Mutating a minibinder against a carboxymuconolactone decarboxylase family protein

The target is a carboxymuconolactone decarboxylase family protein from Pirellulales: MTAHLISKPRTSEAYCAMVVLELYLANCSIESSLRELIRLRVSQINGCANCIDMHWKDARAAGESEQRLYGLSAWQECPFYSERERMALNLAEHLTHLTDDGARESIHNQAREQFENQELDDLIWVIAAINAWNRYSIGSRKVPGDYHPGATTI

The starting minibinder is: GPYNLNKEEFVAVARFIARLIAARHGADDVLAMVNKYVDDDSLSQKEQKRLIRRGLLRWVKRNAGGDLNKVSVYVKAQLELVK

Backbone model:
């Protein structure tokens, strides 16, 4: 079994730069519940165990239902999501898999039915950011399980 | 908070953003203020956030008439961090 790498302190300037993007996204035009759904789904697609653990816990702490979280990996088959949420999830699938199946223009146009220019730009950055975090977590061999949302003690 | 930064992470991010603010706005006073509070071991993180937020809002008032649309994204990011 490969030994786990203990993550380095999260104080590097590259890490700080990623946090600055997240600070922007925290008040961007995409609502927080949708940002967490996207983050969780993208983390499922990429197999990022640490990010899956963080984001289902954050979503639950913010009031997200278990049914919506449990159904998320099969969201296409579930009636639990709004049209806006479904368009965002569809875009997230496409931008995460990056398959060139000729559907890119159609998926972008469908997203524009639910997201105005600034919203679409923010949505793309949410998707890009979680993909980057997934790769960072996997590459640094982060171990899931110990995350606790809303920890305030130092 | 949605970031769940521990103390060391908070200090690192707060300094990093303060350096960006200083570079973008010529605001060495903001950098000095942030460093002063995060270096003070007698302050809790809650107290550090409160003092940094207060000082940064005063800086925005003096330098941009209180108008957040006239300051960089780095000022806005710092305000979010210390919310």
């Amino acid at each position: 079994m490969t030994a786990h790498l203990i993550s380095k302190p999260r104080t590097s300037e590259a890490y700080c730069a990623m946090v600055v993007l997240e600070l922007y996204l925290a008040n961007c035009s995409i609502e927080s519940s949708l940002r967490e759904l996207i983050r969780l789904r993208v983390s499922q697609i990429n197999g990022c165990a640490n990010c899956i653990d963080m984001h289902w816990k954050d979503a639950r702490a913010a009031g997200e239902s278990e049914q919506r979280l449990y159904g998320l990996s099969a969201w296409q088959e579930c009636p639990f999501y709004s049209e806006r949420e479904r368009m965002a999830l569809n875009l997230a699938e496409h931008l995460t898999h990056l398959t060139d199946d000729g559907a890119r223009e159609s998926i972008h146009n469908q997203a524009r039915e639910q997201f105005e220019n600034q919203e679409l730009d923010d949505l793309i950055w949410v998707i890009a950011a979680i993909n980057a975090w997934n790769r960072y977590s996997i590459g640094s061999r982060k171990v899931p399980g110990d995350y606790h949302p809303g920890a305030t003690t130092i | 908070g949605p970031y769940n930064l521990n103390k060391e992470e908070f200090v690192a991010v707060a300094r990093f953003i303060a350096r960006l603010i200083a570079a973008r706005h010529g605001a060495d006073d903001v950098l000095a203020m942030v460093n002063k509070y995060v270096d003070d071991d007698s302050l809790s993180q809650k107290e550090q956030k409160r003092l940094i937020r207060r000082g940064l809002l005063r800086w925005v008032k003096r330098n941009a008439g209180g108008d957040l649309n006239k300051v960089s994204v780095y000022v806005k990011a710092q305000l979010e961090l210390v919310k």

Every structure and every change in binding described here comes from computation, not experiment.

1. What do Glu9→Asp and Phe16→Tyr do in the binder's first helix? Glu9 forms a salt bridge with the target's Arg10, and Phe16 lies against its Glu13, Cys16, Ala17 and Val20. The pair is predicted to strengthen binding, and this design becomes the current lead. The binder shifts, and the shorter Asp9 hydrogen-bonds to the target's Thr11 and rests on Tyr15, while Tyr16 keeps the old ring's partners. Asp may suit this spot better, though either mutation could be responsible.

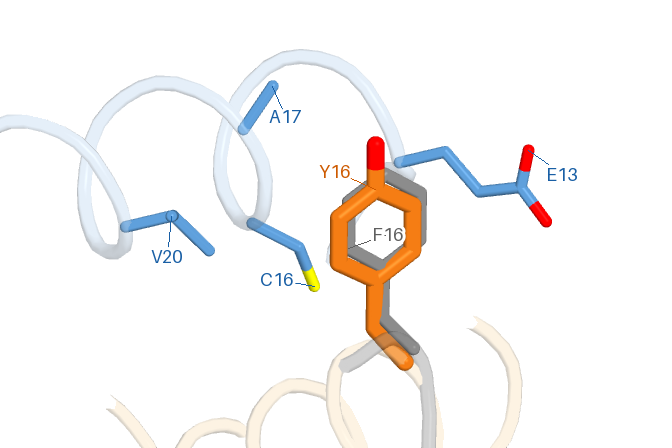
Phe16→Tyr beside the target's Glu13, Cys16, Ala17 and Val20, with the old side chain gray, the new one orange and target residues blue. The close-ups each come from a single predicted structure, whose polar contacts are dashed; the text goes by what most predictions agree on, which may be fewer bonds.

2. How does the binder respond to Asn4→Asp, Glu8→Gln, Ala12→Gly and Leu81→Phe? Asn4 touches the target's Gly150, Glu8 grazes Pro9, Arg10 and Thr11, Ala12 sits on Thr11, and Leu81 meets Leu23. Predicted affinity falls, so the mutations are dropped. In a shifted pose, Asp4 meets the target's Tyr147, Gln8 and Gly12 only brush the surface, and Phe81 stays on Leu23. Glycine removes a packing methyl group and tends to loosen helices, which may account for part of the loss.

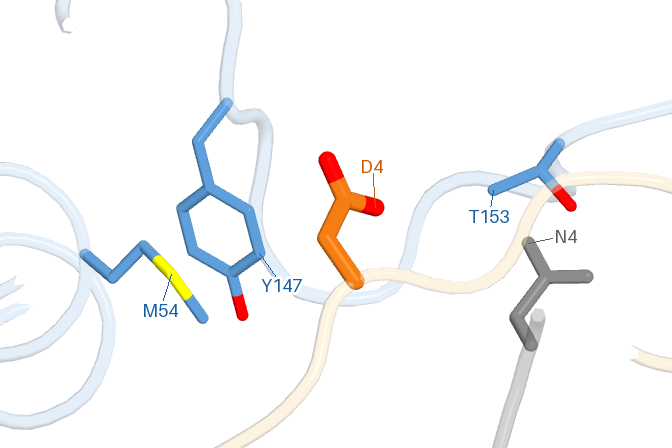
Asn4→Asp near the target's Met54, Tyr147 and Thr153, with the old binder laid onto the new pose.

3. What follows from Glu8→Trp with Val13→Gln? Glu8 is peripheral, while Val13 nestles against the target's Cys16 and Val19. Predicted binding is much weaker, and the current lead stands. Trp8 hardly reaches the target's Thr11. Gln13 keeps valine's partners and adds a hydrogen bond to the backbone of Cys16, but the binder moves and its Asp9 loses the bond to Thr11. A longer, polar side chain may fit this greasy patch poorly, although Trp8 could share the blame.

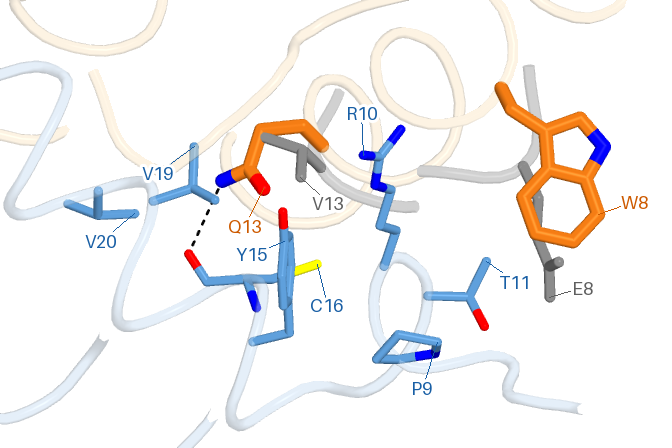
Val13→Gln and Glu8→Trp with the target's Pro9, Arg10, Thr11, Tyr15, Cys16, Val19 and Val20.

4. What if Asp9→Glu is combined with Leu81→Met? Asp9 engages the target's Thr11 and Tyr15, and Leu81 leans on its Leu23. The modelled interface deteriorates sharply, and neither mutation is kept. Glu9 returns to the Arg10 salt bridge at the expense of both aspartate contacts, while Met81 still touches Leu23. That bridge may be worth less than the closer fit of Asp, but the more flexible methionine could also cost something.

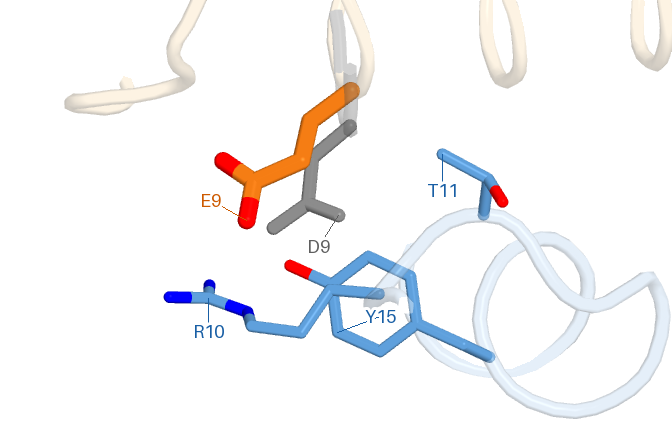
Asp9→Glu among the target's Arg10, Thr11 and Tyr15.

5. Where do Asn4→Thr and Glu80→Phe take the design? Asn4 lies by the target's Gly150. Glu80, in the binder's fourth helix, rests on the target's Leu23 and Ala26 and hydrogen-bonds to Asn27. The result is a far poorer predicted binder and is set aside. It has no reliable placement on the target, so new contacts cannot be read. Phenylalanine's ring cannot make the bond to Asn27, a plausible cause, though threonine's part is unknown.

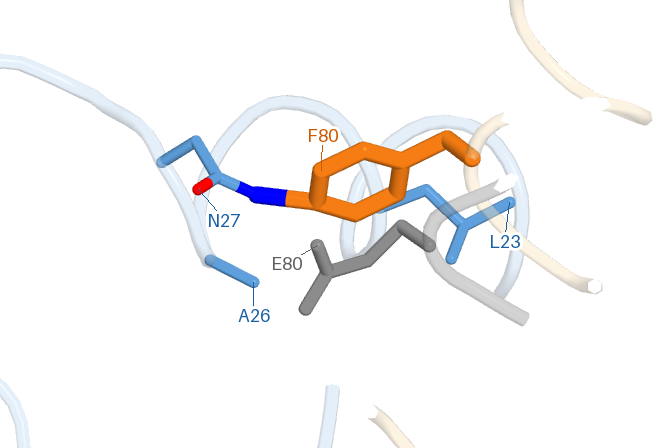
Glu80→Phe with the target's Leu23, Ala26 and Asn27.

6. What comes of Gly1→Met, Tyr3→Gly and Asn6→Asp in the opening loop, together with Val30→Ile in the second helix? Only Tyr3 has steady contacts, bonding to the backbone of the target's Glu22 and lying on Leu23 and Ala26. Predicted affinity rises, and this design is the new current lead. Met1 settles among the target's Glu22, Arg39, His55 and Trp133, and Asp6 forms a salt bridge with its Lys8. Gly3 makes only glancing contact, and Ile30 nothing steady. The binder's Pro2 now meets the target's Val19 and Trp133, and Asn4 bonds to the backbone of His148. Glycine's flexibility may let the loop rearrange so that methionine can anchor it, but no mutation is tested alone.

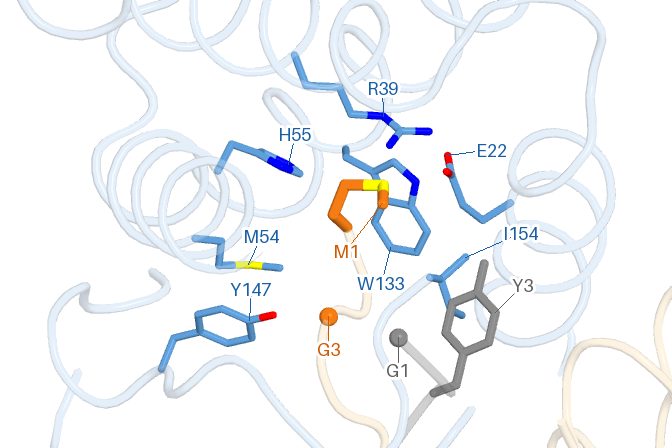
Gly1→Met and Tyr3→Gly with the target's Glu22, Arg39, Met54, His55, Trp133, Tyr147 and Ile154, the old binder laid onto the new pose.

7. How do Ala77→Gly and Glu80→Gln play out in the fourth helix? Both original residues touch the target's Leu23, and Glu80 also reaches Ala26 and Asn27. These mutations are predicted to weaken binding greatly and are discarded. Again the binder cannot be placed with confidence. Glutamine can still hydrogen-bond, so glutamate's charge may matter, or glycine may unsettle the helix and remove packing against Leu23.

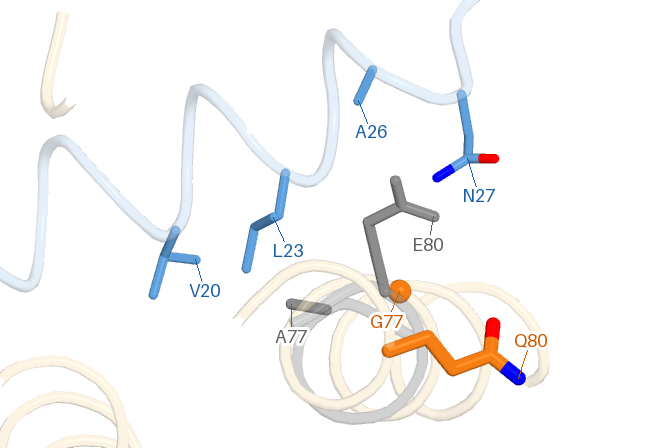
Glu80→Gln and Ala77→Gly near the target's Val20, Leu23, Ala26 and Asn27.

8. What is the effect of Asn4→Phe and Leu81→Ile? Asn4 bonds to the backbone of the target's His148, and Leu81 contacts its Leu23. Predicted binding is weaker, leaving the current lead in place. Phe4 trades the hydrogen bond for contact with the target's Ala151. Ile81 remains on Leu23, but the binder's Glu80 slips off Ala26. The lost bond and isoleucine's different branching are both possible causes.

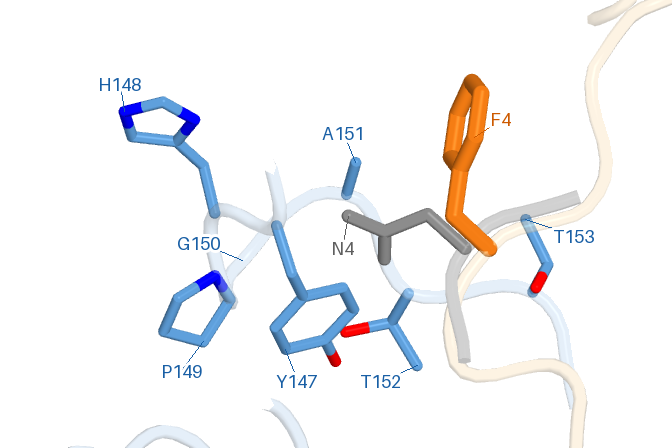
Asn4→Phe beside the target's loop from Tyr147 to Thr153.

9. What happens with Asp6→Thr and Tyr16→His? Asp6 pairs with the target's Lys8, and Tyr16 covers its Glu13, Cys16, Ala17 and Val20. The modelled interface deteriorates, and the design goes no further. Thr6 finds no steady partner, His16 touches only Cys16, and the binder's Asp9 also loses a salt bridge it has formed with Lys8. Removing the charge and shrinking the ring probably both hurt.

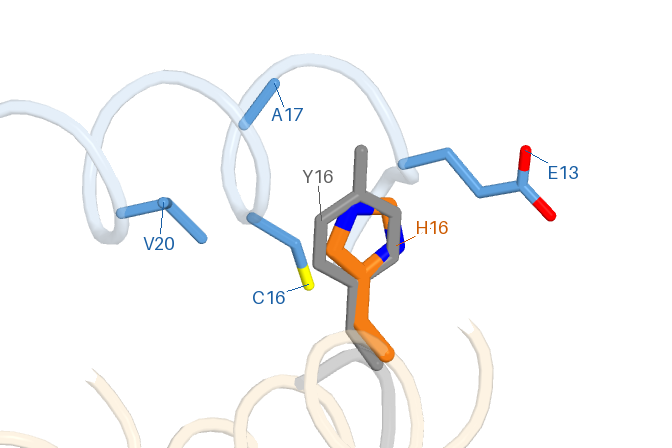
Tyr16→His with the target's Glu13, Cys16, Ala17 and Val20.

10. What about Ala23→Glu and Leu31→Arg, in the binder's first and second helices? Neither original residue has steady contact with the target. This design is a better predicted binder and takes over as the current lead. The new side chains also stay clear of the target, so contacts do not explain the gain. Charged, helix-friendly residues might help the binder's own fold, but that is conjecture.

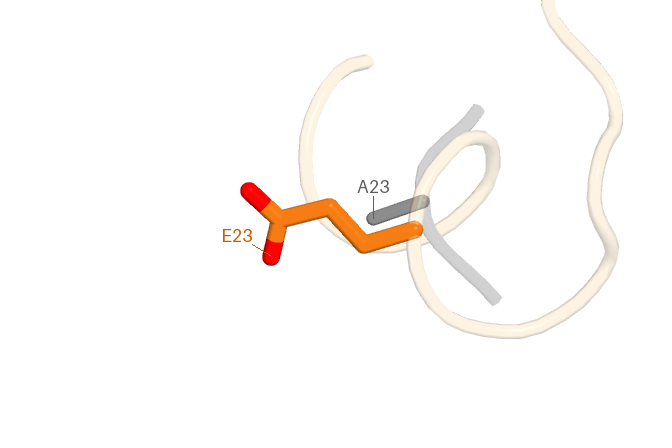
Ala23→Glu, with no target residue close enough to draw.

11. What do Asn69→Ser, in a binder loop, and Tyr74→Phe, in the fourth helix, bring? Neither position holds on to the target. Predicted affinity is essentially unchanged, and the current lead is retained. Ser69 and Phe74 gain no steady contacts, which probably explains why these conservative swaps matter so little.

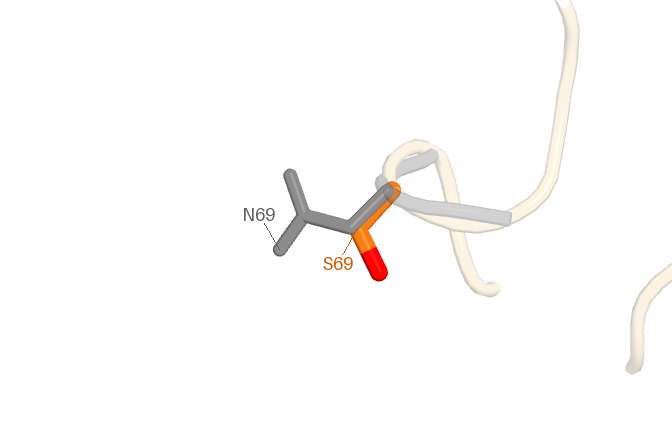
Asn69→Ser, with no target residue within drawing range.

12. How does the design fare with Val11→Gln in the first helix and Leu57→Lys in the third? Both hydrophobic residues lie outside the interface. Predicted binding stays about level, and the mutations are not adopted. Gln11 and Lys57 do not engage the target either. Evidently, making such positions polar brings no automatic gain in the predictions.

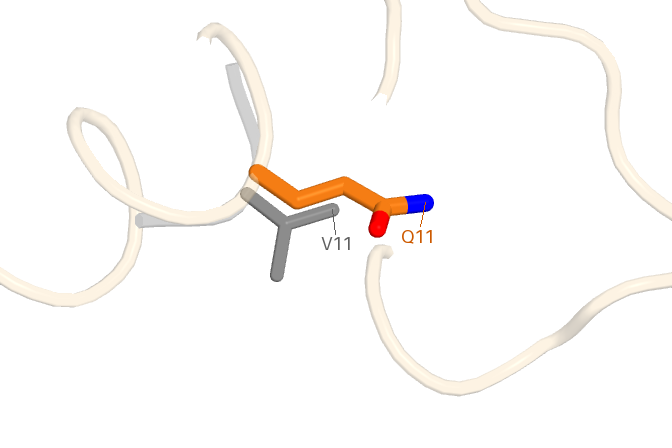
Val11→Gln, with no target residue near enough to show.

13. What results from Met1→Ile, Asp6→Glu, Arg19→Lys and Leu81→Ile? Met1 sits among the target's Glu22, Arg39, His55 and Trp133, Asp6 pairs with Lys8, Arg19 pairs with Glu13, and Leu81 touches Leu23. Predicted affinity falls steeply, and the current lead holds. Ile1 meets the target's Met54 and Trp133 but loses methionine's other partners, and Glu6 makes no salt bridge despite its charge. Lys19 and Ile81 preserve the old contacts. Side-chain length and shape at positions 1 and 6 are the likeliest explanation, though neither is isolated.

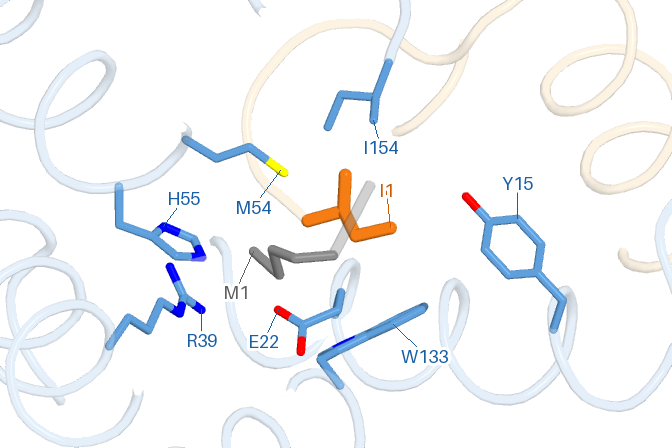
Met1→Ile with the target's Tyr15, Glu22, Arg39, Met54, His55, Trp133 and Ile154.

14. How do Met1→Phe, Pro2→Leu, Asp9→Glu and Tyr16→His work together? Met1 and Pro2 share the target's Trp133, Asp9 engages its Lys8, Thr11 and Tyr15, and Tyr16 spans the patch from Glu13 to Val20. They are predicted to weaken binding severely and are left behind. Phe1 lies on the target's Val19, Met54 and Trp133, its backbone bonding to Asp58 and Tyr147, while Leu2 moves to Glu22 and Leu23. Glu9 switches to Arg10, His16 keeps only Cys16, and the binder's Arg19 loses its bridge to Glu13. The new loop contacts apparently cannot offset the losses along the first helix.

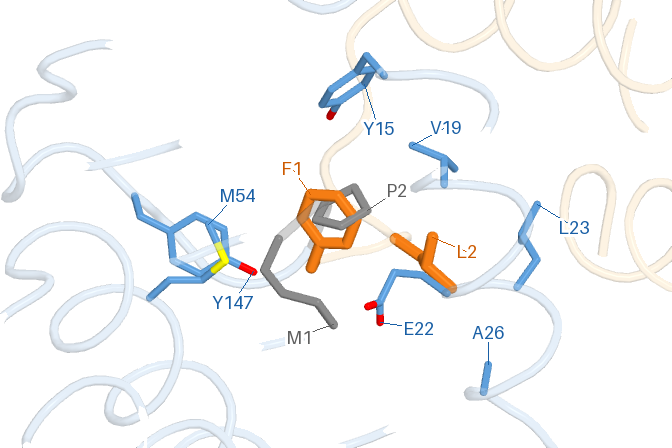
Met1→Phe and Pro2→Leu with the target's Tyr15, Val19, Glu22, Leu23, Ala26, Met54 and Tyr147, the old binder laid onto the new pose.

15. What changes with Asn35→Asp in the second helix and Gln78→Met in the fourth? Neither residue has a lasting partner on the target. The modelled interface is much as before, and the current lead carries on without them. Asp35 and Met78 find no partners either, so their altered chemistry probably has little to act on.

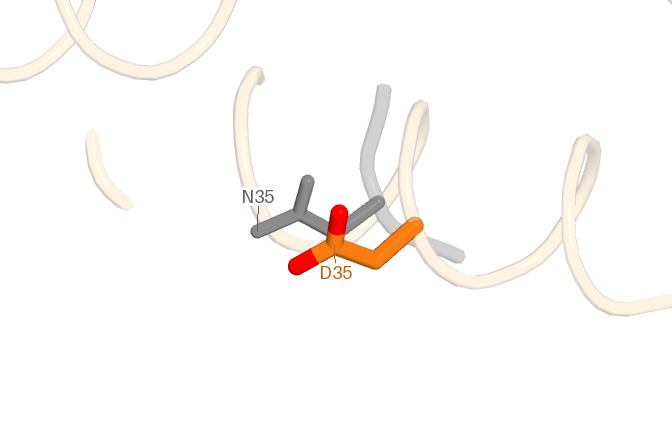
Asn35→Asp, with no target residue close enough to appear.

16. What do Gly3→Ala and Ala77→Val do? Gly3 skims the target's Met54, Tyr147 and the end of its chain, and Ala77 rests on Leu23. This is a poorer predicted binder, and it is not taken up. Ala3 loses those light contacts, while Val77 spreads across the target's Val20, Leu23 and Tyr24. More contact need not mean a better fit: valine may crowd the site or strain its helix, and alanine may restrict the loop.

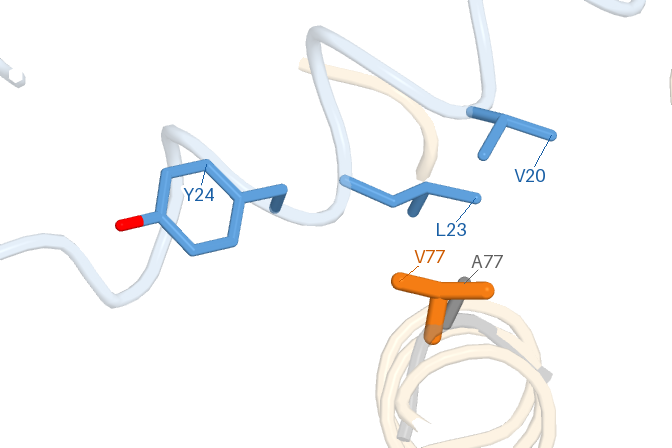
Ala77→Val against the target's Val20, Leu23 and Tyr24.

The best overall is design 10, a far better predicted binder than the start, with a confidently modelled interface. It carries Gly1→Met, Tyr3→Gly, Asn6→Asp, Glu9→Asp, Phe16→Tyr, Ala23→Glu, Val30→Ile and Leu31→Arg.

Its sequence is: MPGNLDKEDFVAVARYIARLIAERHGADDIRAMVNKYVDDDSLSQKEQKRLIRRGLLRWVKRNAGGDLNKVSVYVKAQLELVK

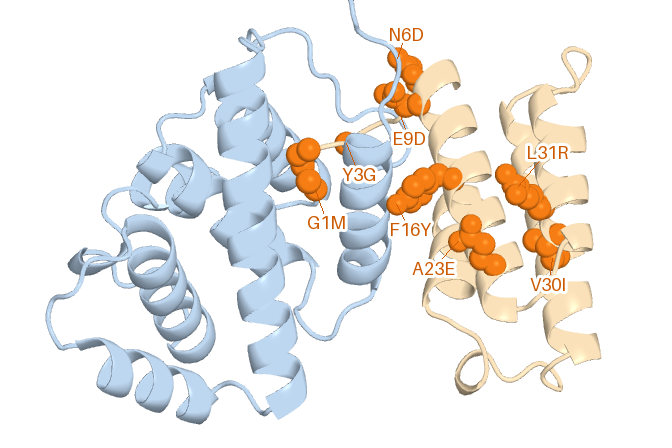
The whole final complex, with the target pale blue, the binder pale orange and side chains that differ from the start as orange spheres.

What, then, does this target want? Because the mutations come in groups, each single preference is an inference. In the binder's opening loop, the predictions favor a long, flexible Met1 and a compact Pro2 against the target's Trp133, a pliable Gly3, and Asn4 bonding to the backbone of His148. They favor short acids at positions 6 and 9 facing the target's Lys8, with Asp9 also engaging Thr11 and Tyr15.

Along the first helix, they favor Ala12 on the target's Thr11, hydrophobic Val13 and Ile17 over its Cys16, Val19 and Val20, a large aromatic ring at 16, and Arg19 paired with Glu13. In the fourth helix, small Ala77 and Leu81 cover the target's Leu23, while Glu80 bonds to Asn27. Charged residues at binder positions 23 and 31 are favored as a pair, for reasons the contacts leave open.

The predictions argue against lengthening either aspartate, putting glutamine at 13 or histidine at 16, introducing glycine at helical contact positions, and replacing Met1, Asn4, Ala77, Glu80 or Leu81 with the residues tried here.